# A nanobody against a Gemmatimonadales nucleotidyltransferase

The target is a nucleotidyltransferase family protein from Gemmatimonadales: MHRDVPILAQDFRDFIASLEAHQVVSILVGGFALGYHGVVRATSDIDFLYDRSPKNVSRLCSALTEFGAPPHVIDPEFMQHADAITMIGQPPLRIDLLASISGVSFSEVRAGALSVEVDGHPLLVIGLAALKTNKAATDRVKDREDLRRLEAVRE

The starting nanobody, numbered sequentially, is: DVQLVESGGGLVNPGGSLRLSCAASGRSVSSYNMGWFRQAPGKEREFVVAIGRDGEIYDAVSLEGRFTISRDNAKNTVYLQINSLRPEDTAVYYCASGKRVLYLGSGEPGPGAYWGQGTLVTVSS

Computed backbone of the complex, before any changes:
């Protein structure tokens, strides 16, 4: 089976380098993660699920500072809440930092995560099982189509 | 010292075209994101179009492809071609250089930004 790996914009590659440099525990989810499982579609947002522990949130805030995120998005108290979504940027490109995703816990996603490399930097990507569970738990048309395509991928 | 100098602004009729230039010094136009922004009277600065250091072009969808950026590395210059000009295109047009594409939608070229002084485009009504 041939897999096309998604092409990541330079800002996203730089952000991944910053996450590694600060030892942030995070996992690529969402549209770009589909590409690592052989399902490619257009997406402008890159999505990271992060560990909400105070220590990891502190590391994430340090990575955001180095990356040059606006100070107002760097809110460690908010980022520890399970419902937190932090958005960095606006169209044409955006980074979303998610404290949780539907259908799976962080520990479930981490346990099945894949390790890939971007510019020599390790990156965790949501595993196929957790990705299917996440897509099944969301109620959007695009997520149902993503699930259908993921179910067609040979393991 | 980084300096960006815009030129080519002026008064034009609706439906017309105009080419703006941004000559850069102290920074290579091929090594940084280069962008065009505009600020109409009484409005906030808004993103128009940019070319990233990776060669990708990013444009504001609301502008319907009427704005085209190009880059001449030998002259260290970027250009903005504006077609089918409308009165609402009246604004001061700014060239900017920065590190991040992510912030373009908020009117910023990212950390380490340098801005030109701007060139006025007036479209008669």
């Amino acid at each position: 089976m041939h897999r096309d790996v998604p092409i990541l914009a330079q800002d996203f590659r730089d952000f991944i380098a910053s996450l590694e440099a600060h030892q942030v525990v995070s996992i690529l989810v969402g549209g770009f993660a589909l590409g690592y499982h052989g399902v490619v579609r257009a997406t402008s947002d890159i999505d990271f699920l992060y560990d909400r522990s105070p220590k990891n949130v502190s590391r994430l805030c340090s990575a955001l500072t180095e990356f040059g995120a606006p100070p107002h998005v760097i809110d460690p108290e908010f980022m520890q809440h399970a419902d937190a979504i932090t958005m960095i940027g606006q169209p044409p490109l955006r980074i979303d930092l998610l404290a949780s995703i539907s259908g799976v816990s962080f520990s479930e996603v981490r346990a099945g995560a894949l390790s890939v490399e971007v510019d020599g930097h390790p990156l965790l990507v949501i595993g196929l099982a957790a990705l299917k569970t996440n897509k099944a738990a969301t109620d959007r048309v695009k997520d149902r189509e993503d699930l259908r395509r993921l179910e067609a991928v040979r393991e | 010292d980084v300096q960006l100098v815009e030129s080519g602004g002026g008064l034009v009729n609706p439906g017309g075209s105009l080419r703006l230039s941004c000559a850069a010094s102290g920074r290579s136009v091929s090594s940084y994101n280069m962008g065009w922004f505009r600020q109409a009277p009484g409005k906030e600065r808004e993103f128009v179009v940019a070319i990233g250091r990776d060669g990708e072009i990013y444009d504001a969808v609301s502008l319907e492809g009427r704005f085209t950026i190009s880059r001449d590395n030998a002259k260290n210059t970027v250009y903005l071609q504006i077609n089918s000009l409308r009165p609402e295109d009246t604004a001061v047009y700014y060239c900017a250089s920065g590190k991040r594409v992510l912030y373009l939608g908020s009117g910023e070229p990212g950390p380490g930004a340098y801005w030109g002084q701007g060139t006025l485009v007036t479209v008669s009504s």

All structures, and all judgments that binding rises, falls or holds, come from computation rather than measurement.

## The CDR2 arginine and CDR3

The first design applies R53->L/L104->Q to the starting nanobody, which serves as the template. R53 in CDR2 forms a salt bridge with target D14, while L104 in CDR3 only grazes target P92. The design ranks lower and has no reliable modelled pose. Losing the charge pair is a plausible cause, though the replacements cannot be separated.

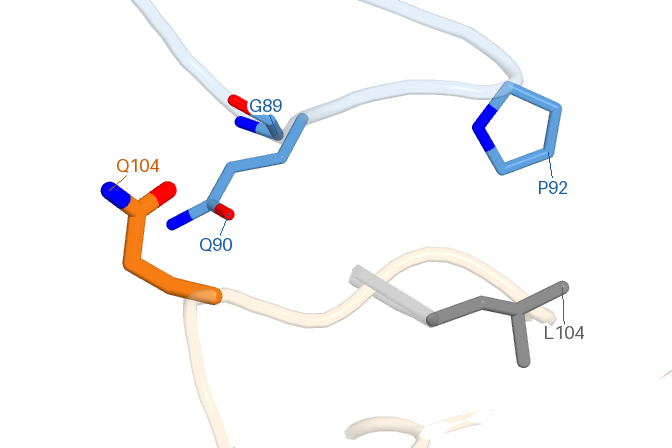
L104->Q on the template's pose near target G89, Q90 and P92, with the old side chain gray, the new one orange and the target blue. Here and below, any dashes link polar atoms that lie close in one sampled model; some don't hold up in repeat predictions, and the text doesn't count them.

R53->Q/K99->Y/P111->Y alters the same arginine, a lysine that brushes target D11, and a proline resting against target G68. This too ranks lower, with an uncertain pose. Glutamine cannot supply the charge that D14 favors, but either bulky tyrosine could also be responsible.

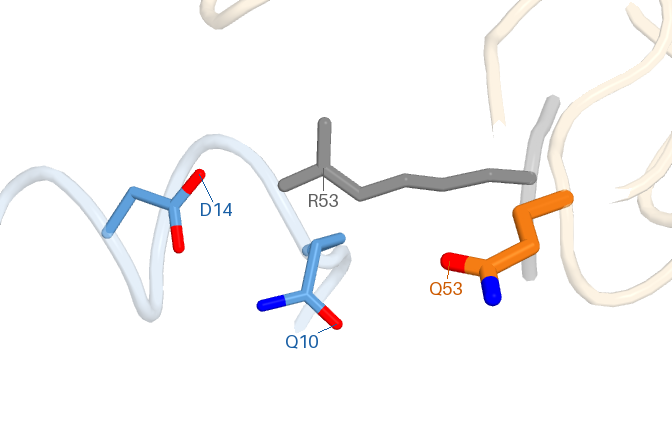
R53->Q on the template's pose, with target Q10 and D14.

R100->K/L102->M/Y103->E changes the middle of CDR3. R100 pairs with target D14 and hydrogen-bonds to the backbone of target F67. L102 lies among target F67, L93 and I95, and Y103 meets target P70 and I88 while hydrogen-bonding to the G68 backbone. The result ranks lower, and its placement is unresolved. Glutamate probably suits the nonpolar surroundings of 103 poorly, though it is not tested alone.

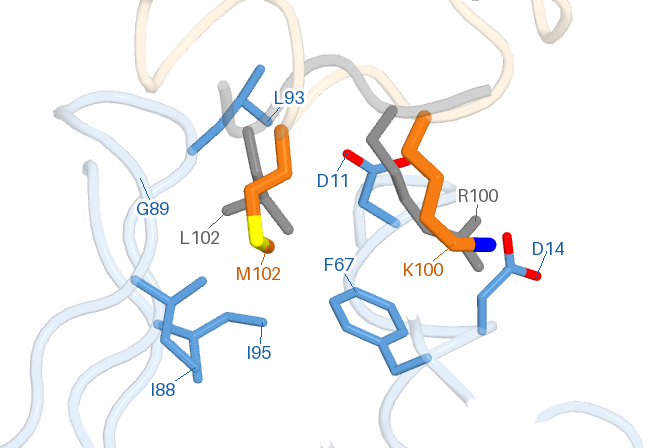
L102->M and R100->K, with target D11, D14, F67, I88, L93 and I95.

R100->K/Y103->R/L104->Y again replaces the D14-bound arginine and the tyrosine beside target P70, along with the peripheral leucine. It ranks lower, without a dependable pose, so the starting template stays. Lysine keeps the charge but lacks arginine's broad hydrogen-bonding group, and position 103 again trades its ring for a charge; either may matter.

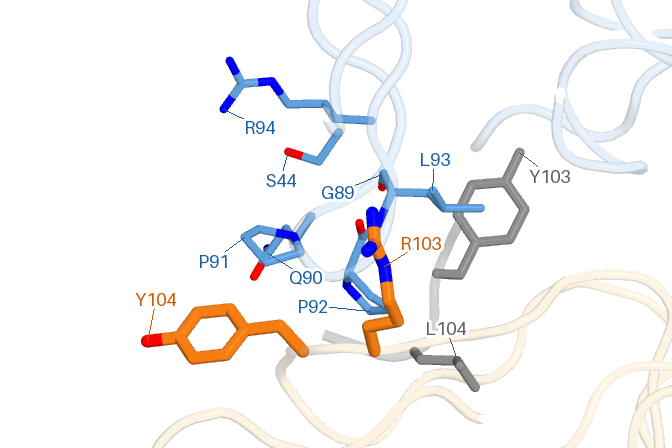
Y103->R and L104->Y on the template's pose, near target S44 and G89 through R94.

## The aromatic site and its neighbors

Y103->F removes only the hydroxyl from the tyrosine that hydrogen-bonds to target G68. The design ranks far higher and becomes the template. The ring now touches target F67 through P70, I88 and G89, while binder F47 and V101 gain contact with target P91 and P92, respectively. Without a hydroxyl to accommodate, the ring can apparently settle more fully into this largely nonpolar site.

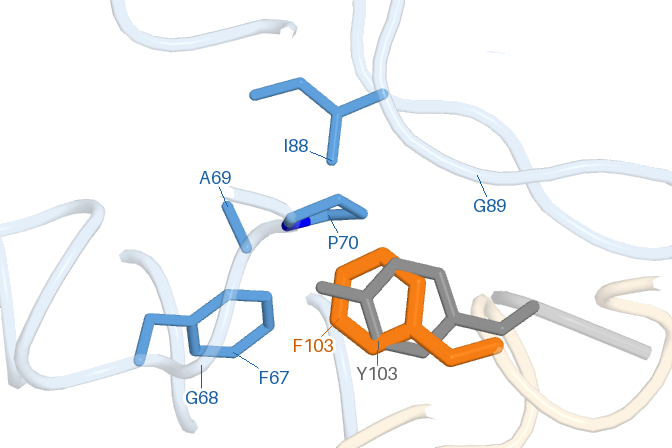
Y103->F among target F67, G68, A69, P70, I88 and G89.

V101->A trims a residue that touches target P92 and L93 and hydrogen-bonds through its backbone to target D11. It ranks far lower, and no pose is convincing. Alanine has the same backbone groups, so valine's branched side chain may be what holds the loop in shape.

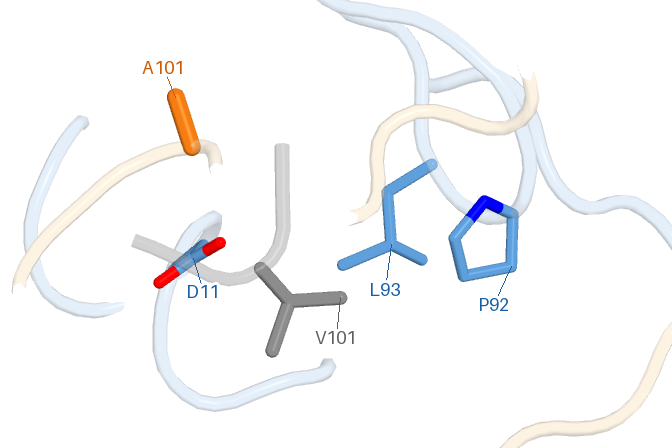
V101->A on the template's pose, with target D11, P92 and L93.

R53->Y/R100->D replaces both arginines that pair with target D14. The design ranks far lower and cannot be placed reliably. A likely reason is that D14 loses its positive partners and faces a repelling carboxylate instead.

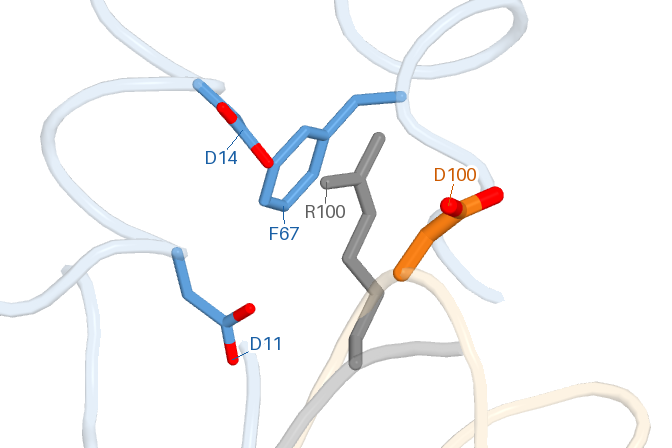
R100->D on the template's pose, with target D11, D14 and F67.

F103->W enlarges the ring lying between target P70 and I88. The variant ranks far lower. Tryptophan keeps most of the ring's contacts but loses target G89, binder L102 loses its backbone hydrogen bond to target Q90, and the contacts recently gained by binder F47 and V101 disappear. The larger ring seems to fit only by disturbing its neighbors.

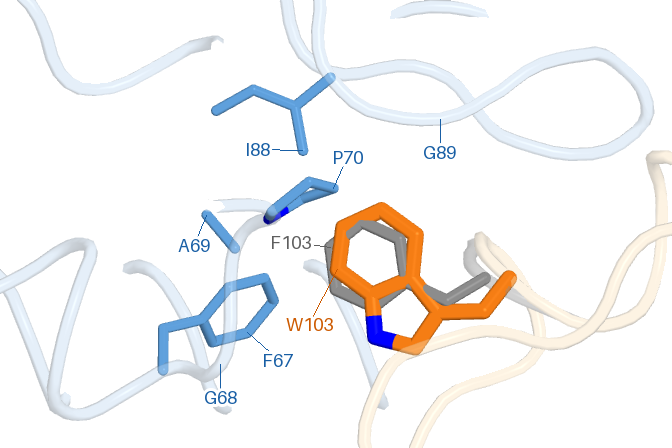
F103->W, with target F67 through P70, I88 and G89.

## The target's Q90 loop and the CDR3 core

G52->A/L102->M/G105->Y combines a CDR2 position without steady contact, the leucine beside target F67 and I95, and a glycine that skims target Q90. This design ranks higher, and all three replacements enter the template. M102 reaches target I88 but gives up the backbone bond to Q90. Y105 lies along target Q90, P91 and P92, hydrogen-bonding to Q90 and the P91 backbone. Binder K99 and E108 gain hydrogen bonds to the target's E66 backbone and H72, respectively, while binder F47 loses its contacts. An aromatic ring against prolines is an attractive explanation, but no replacement is isolated.

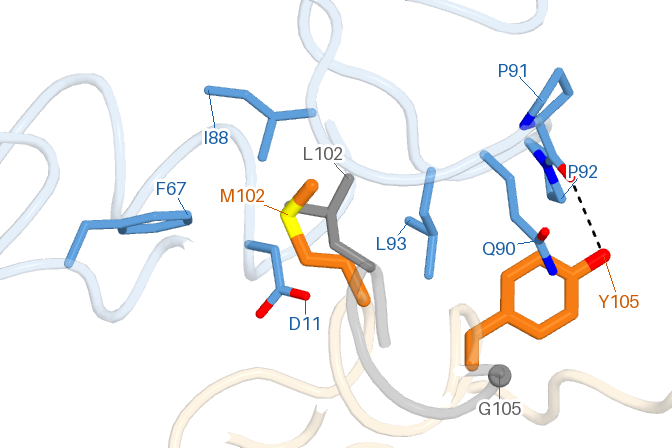
L102->M and G105->Y, with target D11, F67, I88 and Q90 through L93.

V101->A returns in this template, where valine's only steady contact is its backbone bond to target D11. Again it ranks far lower. The pose shifts, that bond is lost, and binder Y105 no longer rests against target P91. This supports a role for valine in positioning the loop.

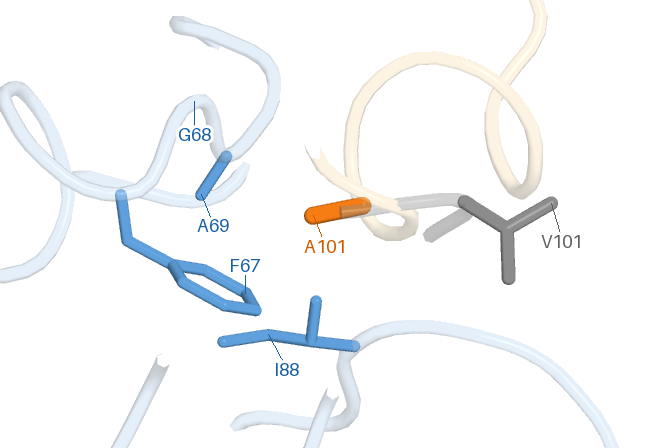
V101->A with the old binder laid onto the new pose, near target F67, G68, A69 and I88.

R100->M puts an uncharged chain in place of the arginine bonded to target D14 and the F67 backbone. The replacement ranks far lower. Methionine still touches target D11, D14 and F67 but makes neither polar bond, and binder Y105 and E108 lose hydrogen bonds to target P91 and H72. Filling the space is evidently insufficient without arginine's charged tip.

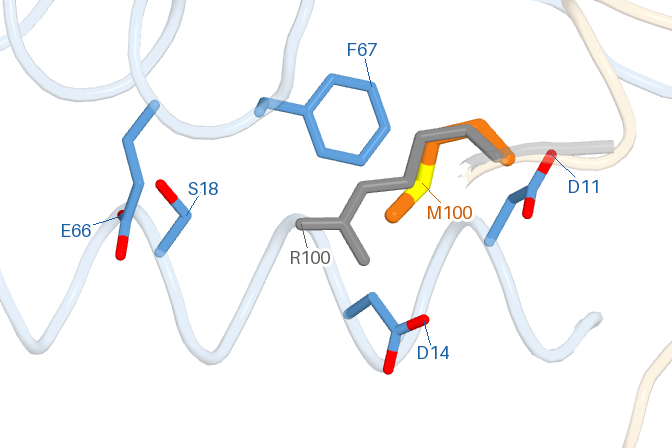
R100->M, with target D11, D14, S18, E66 and F67.

E56->D/V101->A/M102->L changes a CDR2 residue with no steady contact, the valine bonded to target D11, and the methionine beside target F67. It ranks far lower. Both backbone bonds to D11 survive, and L102 loses F67 while gaining target G89. These modest changes hardly explain the drop; V101->A, already costly alone, is the leading suspect.

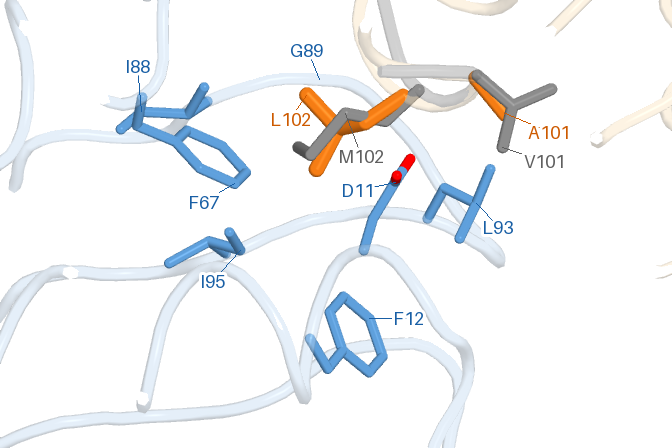
M102->L and V101->A, with target D11, F12, F67, I88, G89, L93 and I95.

## Nonpolar contacts around target L93

Y58->N replaces the CDR2 ring that covers target P92 and L93. The design ranks lower. Asparagine retains P92 but loses L93, presumably because a short polar side chain covers this hydrophobic patch less well.

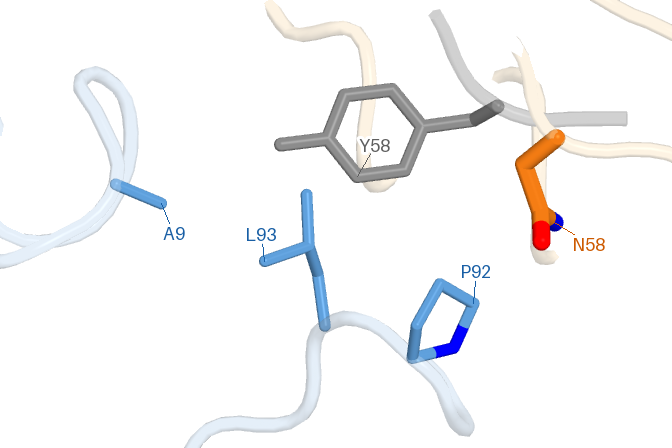
Y58->N, with target A9, P92 and L93.

M102->E introduces a charge where methionine meets target D11, F67, I88, L93 and I95. This one ranks lower. The pose shifts, glutamate loses F67, I88 and I95, and binder R100 loses its bonds to target D14 and F67. New bonds from E102 to the target's Q90 backbone and from binder D54 to target R13 do not compensate. A carboxylate is probably unwelcome among hydrophobic residues and beside acidic D11.

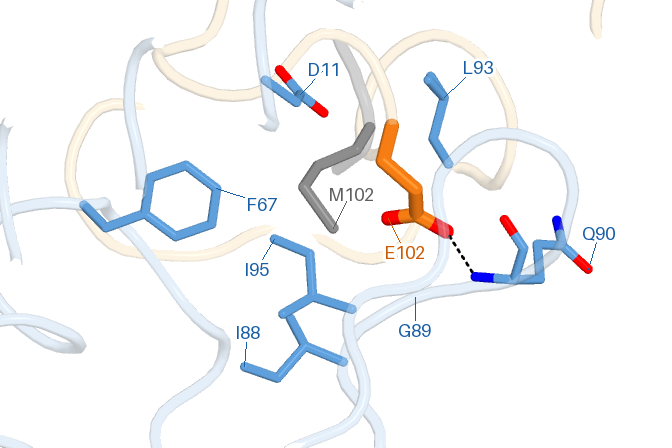
M102->E, with target D11, F67, I88, G89, Q90, L93 and I95.

## CDR3 side chains and the outer loops

R100->F/F103->T/E108->H replaces the arginine paired with target D14, the ring beside target P70, and the glutamate bonded to target H72. The combination ranks far lower, with no trustworthy pose. Removing both a salt bridge and an aromatic contact could account for this, although their shares are unknown.

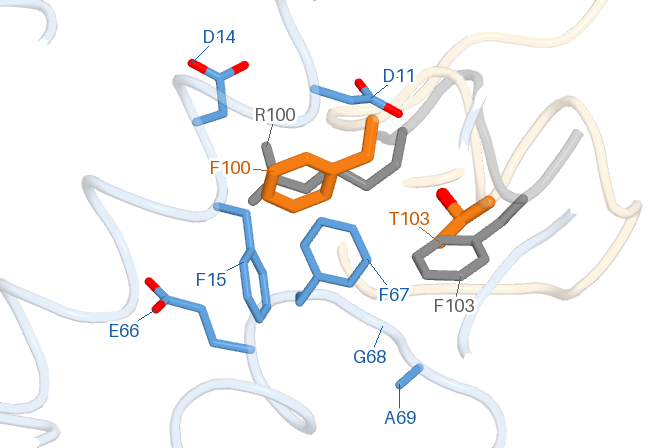
R100->F and F103->T, with target D11, D14, F15 and E66 through A69.

S28->T/I57->T/V101->A joins two positions lacking steady contact, in CDR1 and CDR2, with the valine bonded to target D11. It ranks far lower. A101 merely brushes D11, binder M102 loses target I88, and binder K99 and Y105 lose hydrogen bonds to target E66 and Q90. The loosening across CDR3 is consistent with the cost of V101->A alone.

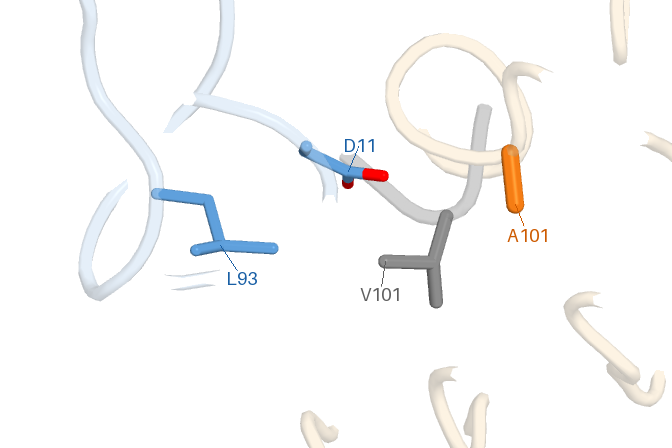
V101->A, with target D11 and L93.

N33->S/I57->T changes a CDR1 and a CDR2 residue, neither in steady contact with the target. The design ranks higher, and both replacements are kept. Neither new residue makes steady contact; binder D54 gains target Q10, while binder Y105 no longer rests against target P91. The contacts do not explain the gain, which cannot be assigned to either replacement.

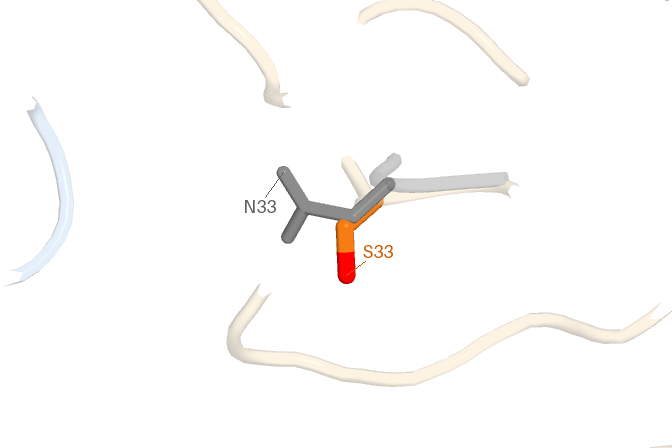
N33->S, with no target residue close enough to be drawn.

## The complete interface

This last design is the best overall. It carries N33->S/G52->A/I57->T/L102->M/Y103->F/G105->Y, has a confidently predicted interface and ranks far higher than the start.

Its sequence is: DVQLVESGGGLVNPGGSLRLSCAASGRSVSSYSMGWFRQAPGKEREFVVAIARDGETYDAVSLEGRFTISRDNAKNTVYLQINSLRPEDTAVYYCASGKRVMFLYSGEPGPGAYWGQGTLVTVSS

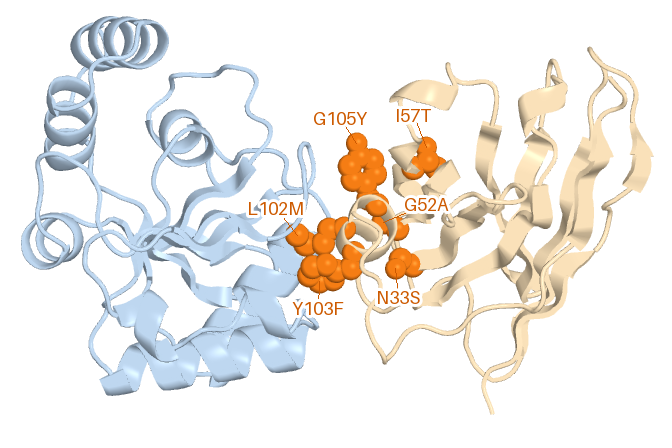
The final complex, with the target pale blue, the binder pale orange and the side chains that differ from the start as orange spheres.

The predictions favor a binder that meets the target's acidic residues with positive charge and the adjoining nonpolar surface with closely fitted side chains. Binder R100 is central, pairing with target D14 and E66 and bonding to the F67 backbone. R53 also pairs with D14, although it is never replaced alone. The backbone at binder positions 101 and 102 bonds to target D11, with valine preferred over alanine at 101.

Position 102 suits a hydrophobic chain, methionine or leucine, near target F67, L93 and I95. Position 103 favors phenylalanine over tyrosine or tryptophan. Binder Y58 and Y105 cover target P92 and L93, while D54, K99 and E108 add polar bonds to target R13, E66 and H72.

For predicted binding, the changes to avoid are removing the charge at 100, shrinking 101, placing an acid at 102, enlarging the ring at 103 and exchanging the ring at 58 for a short polar side chain.